Student: How does a binder grip a helical surface that is mostly greasy methionine and branched side chains, yet is dotted with charges? That is the problem posed by this site on the bacterial chaperone modulatory protein CbpM.

The target sequence: MEKDVWTVREVVEILNIDEEFIAALQREDIITLMRDDSRGGNLLRRQEIDKIRVAKVLVEDMDINLPGVEVILGMRQNMIDMRRQFDDILKDLADEIRRMFEQGP

The starting minibinder, 85 residues long: MDDELIKKLRKKFWDRFLENVEDYIELALELGIDSKKIAKAFRLLPKADLKDFFDDDDEFEEFAEKFEELVERVDRRYRRRRRRR

A model of the two together, with the target as the first chain:
């Protein structure tokens, strides 16, 4: 089972980013932190880490400001959601074709 | 399921996706991100996250080219509307 939750400090080390960058993304509502006071307060799920990784590239390599990062990440999320919908449609179509063969002579 | 039928359905779905993202492209243009940077940003996303979205590099390139064409079309429409205001 892959690890699904990280502390902010772990993410800082893994992605080689400033903790202030994570705080800026949170202030812009680009990412959401989970709170767990027993573990030092703030935790990040894998999905948020993936957004931070992309945001780092957009800011550092392309000089895109945080409002722009939010729009581009919104487009990214739309792609992910559409892929999920496509997979669901394929599953339904396969089930329908299977039922057609079962209704043969 | 027939692999060729699945590929045809996937291409139709990508075309619908491109229609869905036009509003995002226009928002990025309103924020001052030029069209070339929008297209470049999109190419960076699949390298990090989107191998599950595309079956191979050729499929990705075909889609990336269609996305770039869409960005140019939206940019032209966006500039035309700004001149009217």
């Amino acid at each position: 089972m892959e690890k699904d939750v990280w502390t902010v400090r772990e993410v800082v080390e893994i992605l080689n980013i400033d903790e202030e960058f994570i705080a800026a993304l949170q202030r812009e509502d680009i990412i959401t932190l989970m709170r767990d006071d027993s573990r030092g307060g703030n935790l990040l799920r894998r999905q948020e880490i993936d957004k931070i990784r992309v945001a780092k590239v957009l800011v550092e390599d392309m000089d895109i400001n945080l409002p722009g990062v939010e729009v581009i990440l919104g487009m990214r999320q739309n792609m992910i959601d559409m892929r999920r919908q496509f997979d669901d449609i394929l599953k339904d179509l396969a089930d329908e074709i299977r039922r057609m063969f079962e209704q043969g002579p | 399921m027939d692999d060729e039928l699945i590929k045809k359905l996937r291409k139709k779905f990508w075309d619908r996706f491109l229609e869905n993202v036009e509003d995002y492209i226009e928002l990025a243009l309103e924020l001052g991100i030029d069209s070339k940077k929008i297209a470049k940003a999109f190419r960076l996303l699949p390298k990090a996250d989107l191998k599950d979205f595309f079956d191979d590099d050729d499929e990705f390139e075909e889609f990336a080219e269609k996305f770039e064409e869409l960005v140019e079309r939206v940019d032209r429409r966006y500039r035309r509307r700004r001149r009217r205001r």

Tutor: It has to cover the nonpolar patches without burying unpartnered polar groups. Every structure and binding effect here is inferred by computation, not observed. Each candidate is compared with the template, the best design so far.

Student: Take L31V and I33V. The binder's L31, in helix 1, touches target P67, and its loop residue I33 touches target G68.

Tutor: The pair is predicted to improve binding and becomes the template. Both valines keep those contacts. V31 adds a backbone hydrogen bond to target N65, V33 reaches target I64, and binder K37 hydrogen-bonds to the target's D63 backbone. Shorter side chains may let the chains sit closer.

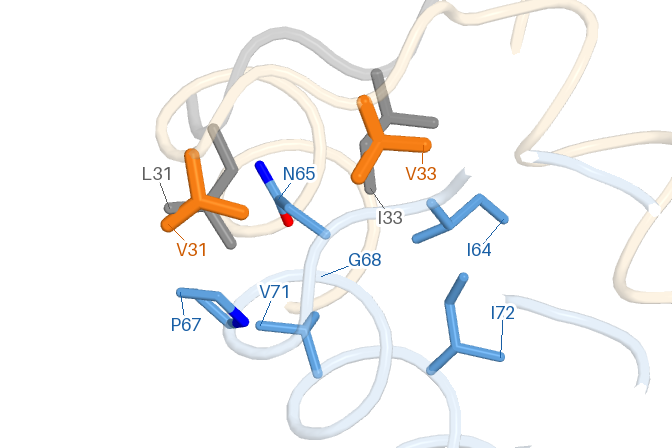
L31V and I33V near target I64, N65, P67 and G68, with old side chains gray, new ones orange and target residues blue. Each close-up shows one of several predicted models, with close polar atoms joined by dashes; only those that persist from model to model count as bonds in the text.

Student: What about F17L, Y24F, K40F and A41K? F17 covers target N78, M79 and M82, and Y24 covers V71, G74, M75 and N78. In binder helix 2, K40 and A41 meet target M62, with A41 also against I72.

Tutor: That is a large predicted loss, with no reliable bound arrangement to inspect. A long, charged lysine may fit poorly in alanine's nonpolar niche, but the cause is unresolved.

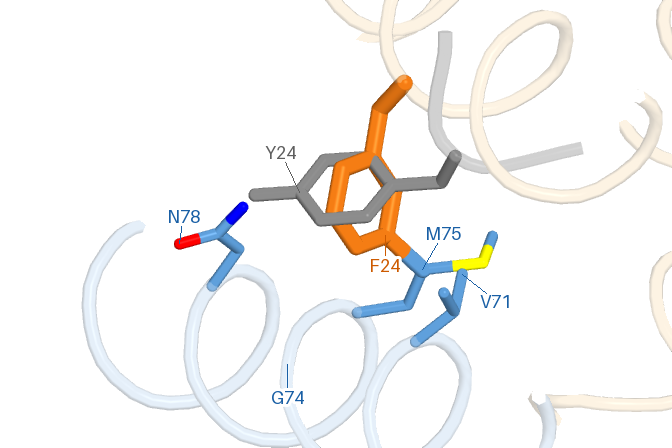
Y24F beside target V71, G74, M75 and N78.

Student: And A41K with F17Y, V21A and L44A? V21 rests on target M75, and L44 on V57 and M62.

Tutor: Binding is predicted to suffer badly, and the placement is again uncertain. Both candidates introduce K41 and replace F17, making those changes suspects, though the alanines also remove nonpolar bulk.

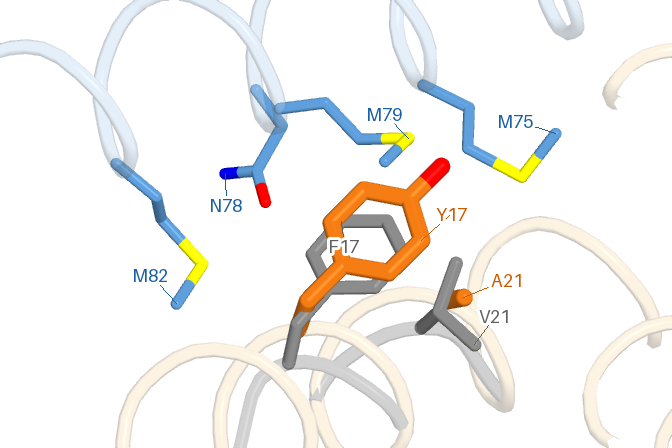
F17Y and V21A, laid onto the earlier design's pose, near target M75, N78, M79 and M82.

Student: Suppose we make L27Y, V33A, K37L and L50I. L27 touches target V71, V33 touches I64 and G68, and L50 touches M79. K37 lies against target M62 and I64 and hydrogen-bonds to the M62 and D63 backbone.

Tutor: These are predicted to impair binding severely. Y27, A33 and I50 only graze the target, and V31 loses its hydrogen bond. L37 still meets target I64, but has no amine to offer the backbone. Both looser packing and lost polar anchoring probably contribute.

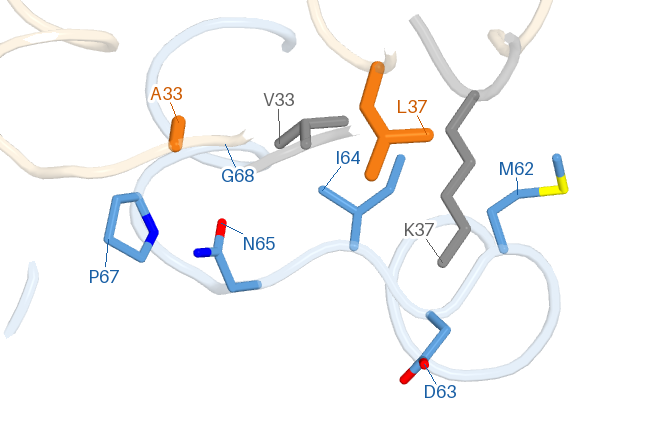
K37L and V33A beside target M62, D63, I64, N65, P67 and G68.

Student: How do Y24K and K37F fare, replacing the tyrosine over target M75 and that same hydrogen-bonding lysine?

Tutor: They bring a large predicted loss. K24 touches only target M75. F37 packs against target M62 and I64 without hydrogen bonds, and binder K40 and A41 leave M62. Nonpolar contact seems a poor substitute for K37's amine, although neither replacement is isolated.

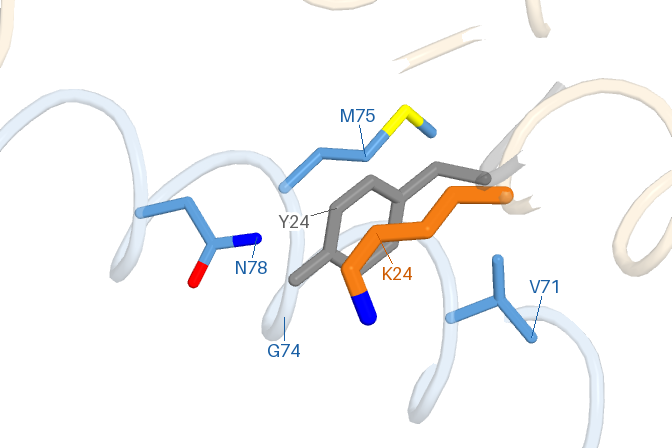
Y24K with target V71, G74, M75 and N78.

Student: Consider W14F, L27A, K40R and L50F. W14 contacts target M79 and R83, while L27, K40 and L50 contact V71, M62 and M79, respectively.

Tutor: A predicted gain makes this the template. F14 has no stable contact, while A27 and R40 keep their partners. F50 spans target M79 and R76. Its ring plausibly suits the methionine and arginine's hydrocarbon stem, but the credit belongs to the whole set.

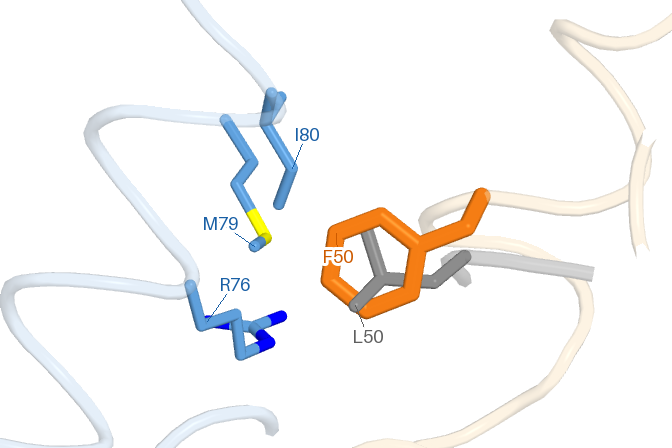
L50F near target R76, M79 and I80.

Student: What of F13I, F14D and F67Y? F13 lies on target M82, R83 and F86, F14 lacks a steady partner, and F67, in binder helix 3, touches target M75.

Tutor: The predicted loss is large, and no dependable complex emerges. Added polar groups near the methionines could be costly, or the binder's helices could be disturbed; there are no contacts to settle it.

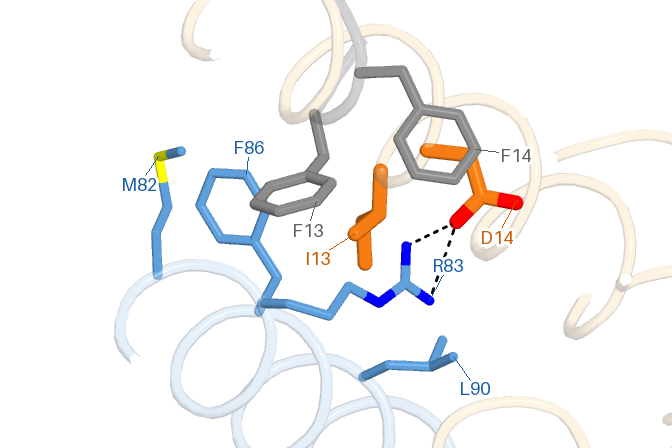
F13I and F14D near target M82, R83, F86 and L90.

Student: Then D2V and Y24L? D2 has no lasting target contact, and Y24 still spans target V71, G74, M75 and N78.

Tutor: Predicted binding is about the same, so the template stays. V2 brushes target I97, and L24 retains V71 and M75. Helix 1 gains contacts elsewhere, while F50 leaves target R76. An aromatic ring at 24 appears dispensable.

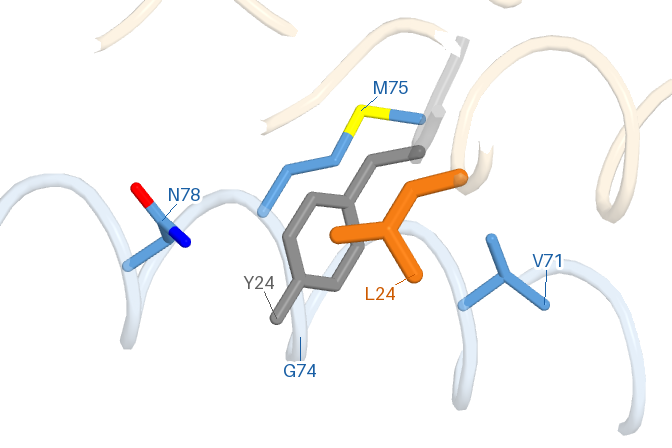
Y24L against target V71, G74, M75 and N78.

Student: How about Y24V with I6D, L9V and V21I? The binder's I6 touches target L90, L9 touches F86, and V21 touches M75.

Tutor: This candidate is predicted to impair binding. V9 and I21 keep their partners, but V24 reaches only target M75, and D6 hardly meets F86 or L90. Valine may be too short at 24, and aspartate ill suited to that greasy end of the site.

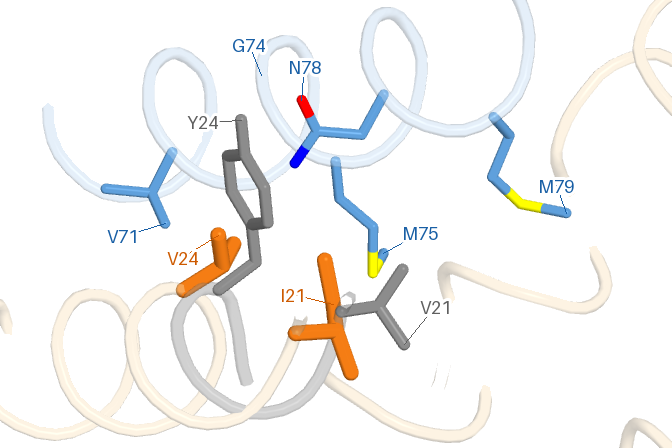
Y24V and V21I beside target V71, G74, M75, N78 and M79.

Student: Now R10W, R40W, D49S and F50M. R10 touches target F86 but sits near the like-charged R83. R40 rests on target M62, D49 forms a salt bridge with R76, and F50 covers R76 and M79.

Tutor: The result is a predicted loss. W10 spreads over target M82, R83 and F86, and W40 keeps M62. However, S49 offers target R76 only a hydrogen bond, and M50 scarcely reaches M79. Losing the charge pair and ring may outweigh relieving the repulsion.

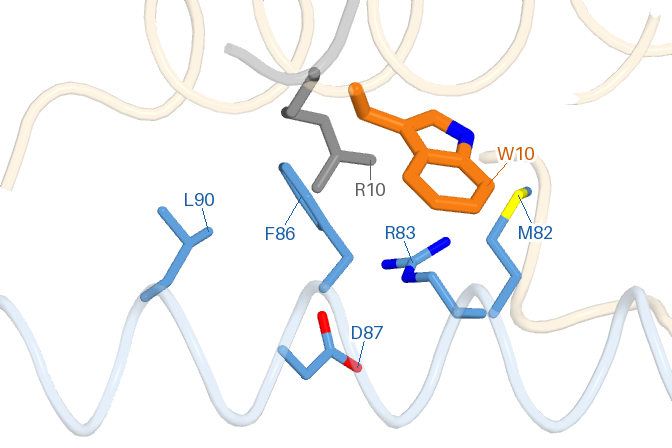
R10W near target M82, R83, F86, D87 and L90.

Student: What happens with Y24K, L44F and P46M? Y24 lies over the target's M75 patch, L44 touches M62, and P46 touches V54.

Tutor: Together they are predicted to improve binding, and the template takes all three. F44 covers target V54, V57 and M62, plausibly filling that nonpolar patch better. K24 lies along target G74, M75 and N78, while M46 has no settled contact. Binder K37 gains a salt bridge to target D63. Since lysine is tolerated at 24 here, K37F looks the likelier cause of the earlier predicted loss.

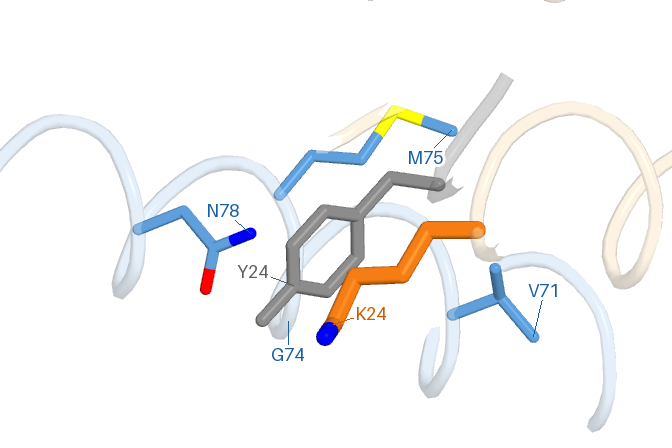
Y24K alongside target V71, G74, M75 and N78.

Student: And F13L, N20Q and E26F? F13 now covers target M82, Q85, F86 and I89, N20 skims N78, and E26 has no regular partner.

Tutor: No clear change in binding is predicted, and the template stands. L13 keeps only target F86, while Q20 and F26 stay peripheral. Binder I6 and L9 pick up target F86 and I89, respectively, perhaps compensating.

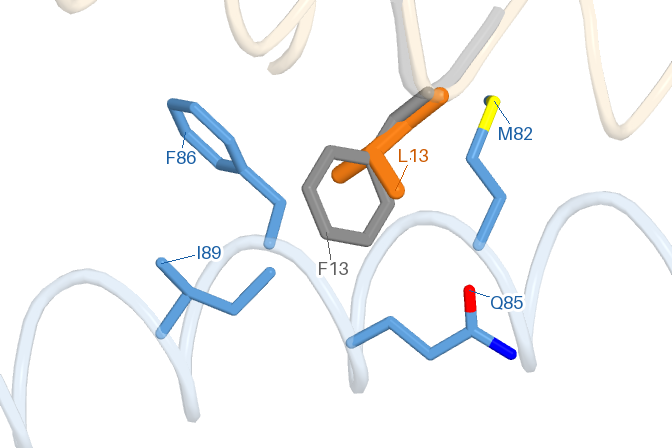
F13L near target M82, Q85, F86 and I89.

Student: Take A27G, V33I, F53V and F54W. A27 meets target V71, V33 meets I64, F53 covers M82, R83 and F86, and F54, in a binder loop, touches M79.

Tutor: That set gives a predicted loss. I33 adds target G68, but V53 retains only R83, and G27 and W54 barely reach their partners. K37's salt bridge also disappears. Thinner nonpolar coverage is a likely cause, and glycine may weaken helix 1.

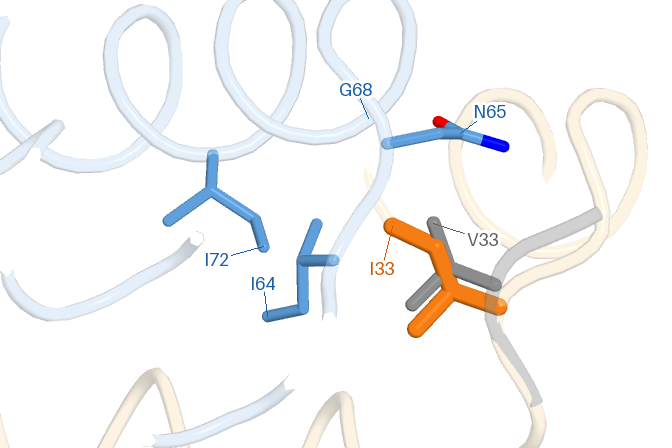
V33I beside target I64, N65, G68 and I72.

Student: What if F13L comes with D49E and F54I? F13 sits on the target's F86 patch, D49 pairs with R76, and F54 touches M79.

Tutor: Predicted binding is essentially level, leaving the template unchanged. This time L13 keeps all of phenylalanine's partners. E49 preserves the salt bridge and adds a backbone hydrogen bond to target R83, while I54 loses steady contact. Conserving nonpolar bulk at 13 and charge at 49 seems sufficient.

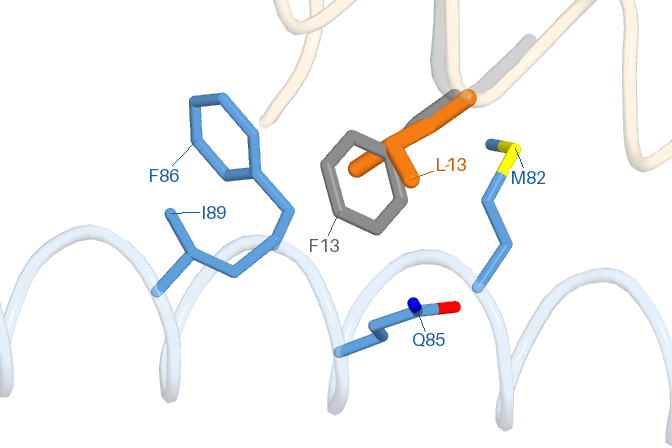
F13L with target M82, Q85, F86 and I89.

Student: Consider L9Y, F17I, L45Q and D49Q. L9 touches target F86, F17 spans N78, M79 and M82, L45 touches V54 and R76, and D49 pairs with R76.

Tutor: They are predicted to impair binding. Y9 shifts to target L90 and L93, and I17 keeps only M82. Q45 leaves target V54 but hydrogen-bonds to the I72 backbone, and Q49 touches I80 with no salt bridge. The new contacts probably cannot repay the lost ring and charge.

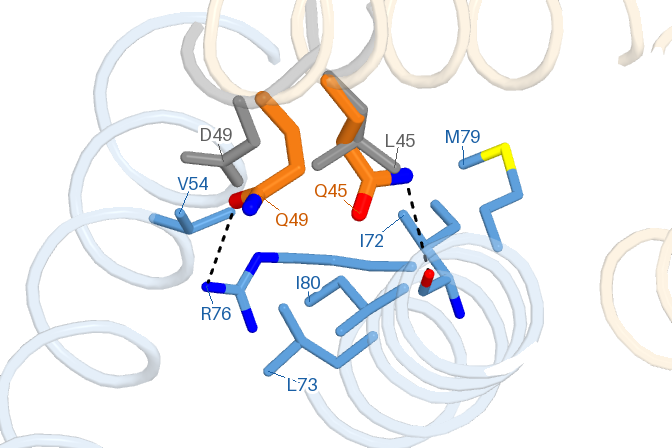
L45Q and D49Q among target V54, I72, L73, R76, M79 and I80.

Student: And N20Q, A48E and D49E? N20 grazes target N78, A48 has no stable contact, and D49 makes the R76 salt bridge.

Tutor: The prediction is neutral, so the template remains. Q20 still grazes target N78, E48 pairs with target R53, and E49 keeps its bridge while packing against R76, M79 and I80. The extra charge pair may be too exposed to help, and K37 loses its hydrogen bond to target M62.

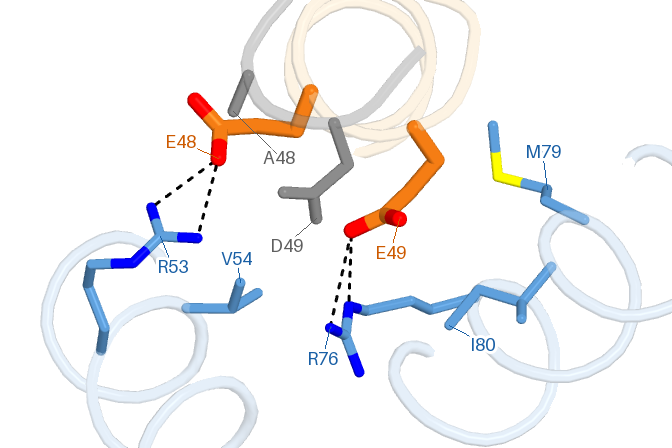
D49E and A48E near target R53, V54, R76, M79 and I80.

Student: Which design comes out best overall?

Tutor: The one carrying W14F, Y24K, L27A, L31V, I33V, K40R, L44F, P46M and L50F. It shows a large predicted gain over the start, with a confidently modelled interface.

Its sequence: MDDELIKKLRKKFFDRFLENVEDKIEAALEVGVDSKKIARAFRFLMKADFKDFFDDDDEFEEFAEKFEELVERVDRRYRRRRRRR

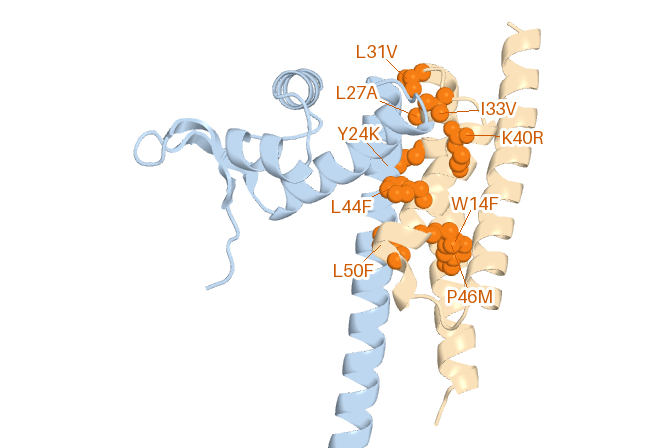
The final complex, with the target pale blue, the binder pale orange and side chains that differ from the start as orange spheres.

Student: So what does this target want from a binder?

Tutor: The predictions favor broad nonpolar coverage, though grouped replacements leave individual contributions uncertain. Binder phenylalanines at 17, 50 and 53 cover the target's M79 and M82 region, F44 covers V54, V57 and M62, and phenylalanine or leucine at 13 meets F86. Compact residues suit binder positions 27, 31 and 33, facing target V71, P67 and I64, and position 41, against I72. Position 24 accepts tyrosine, leucine or lysine over target M75.

For polar anchors, they favor binder K37 at target M62 and D63, and aspartate or glutamate at 49 opposite target R76. They argue against removing those charges, putting lysine at 41, placing aspartate beside the greasy patches or giving up the central rings. Extra contacts alone do not ensure a predicted gain.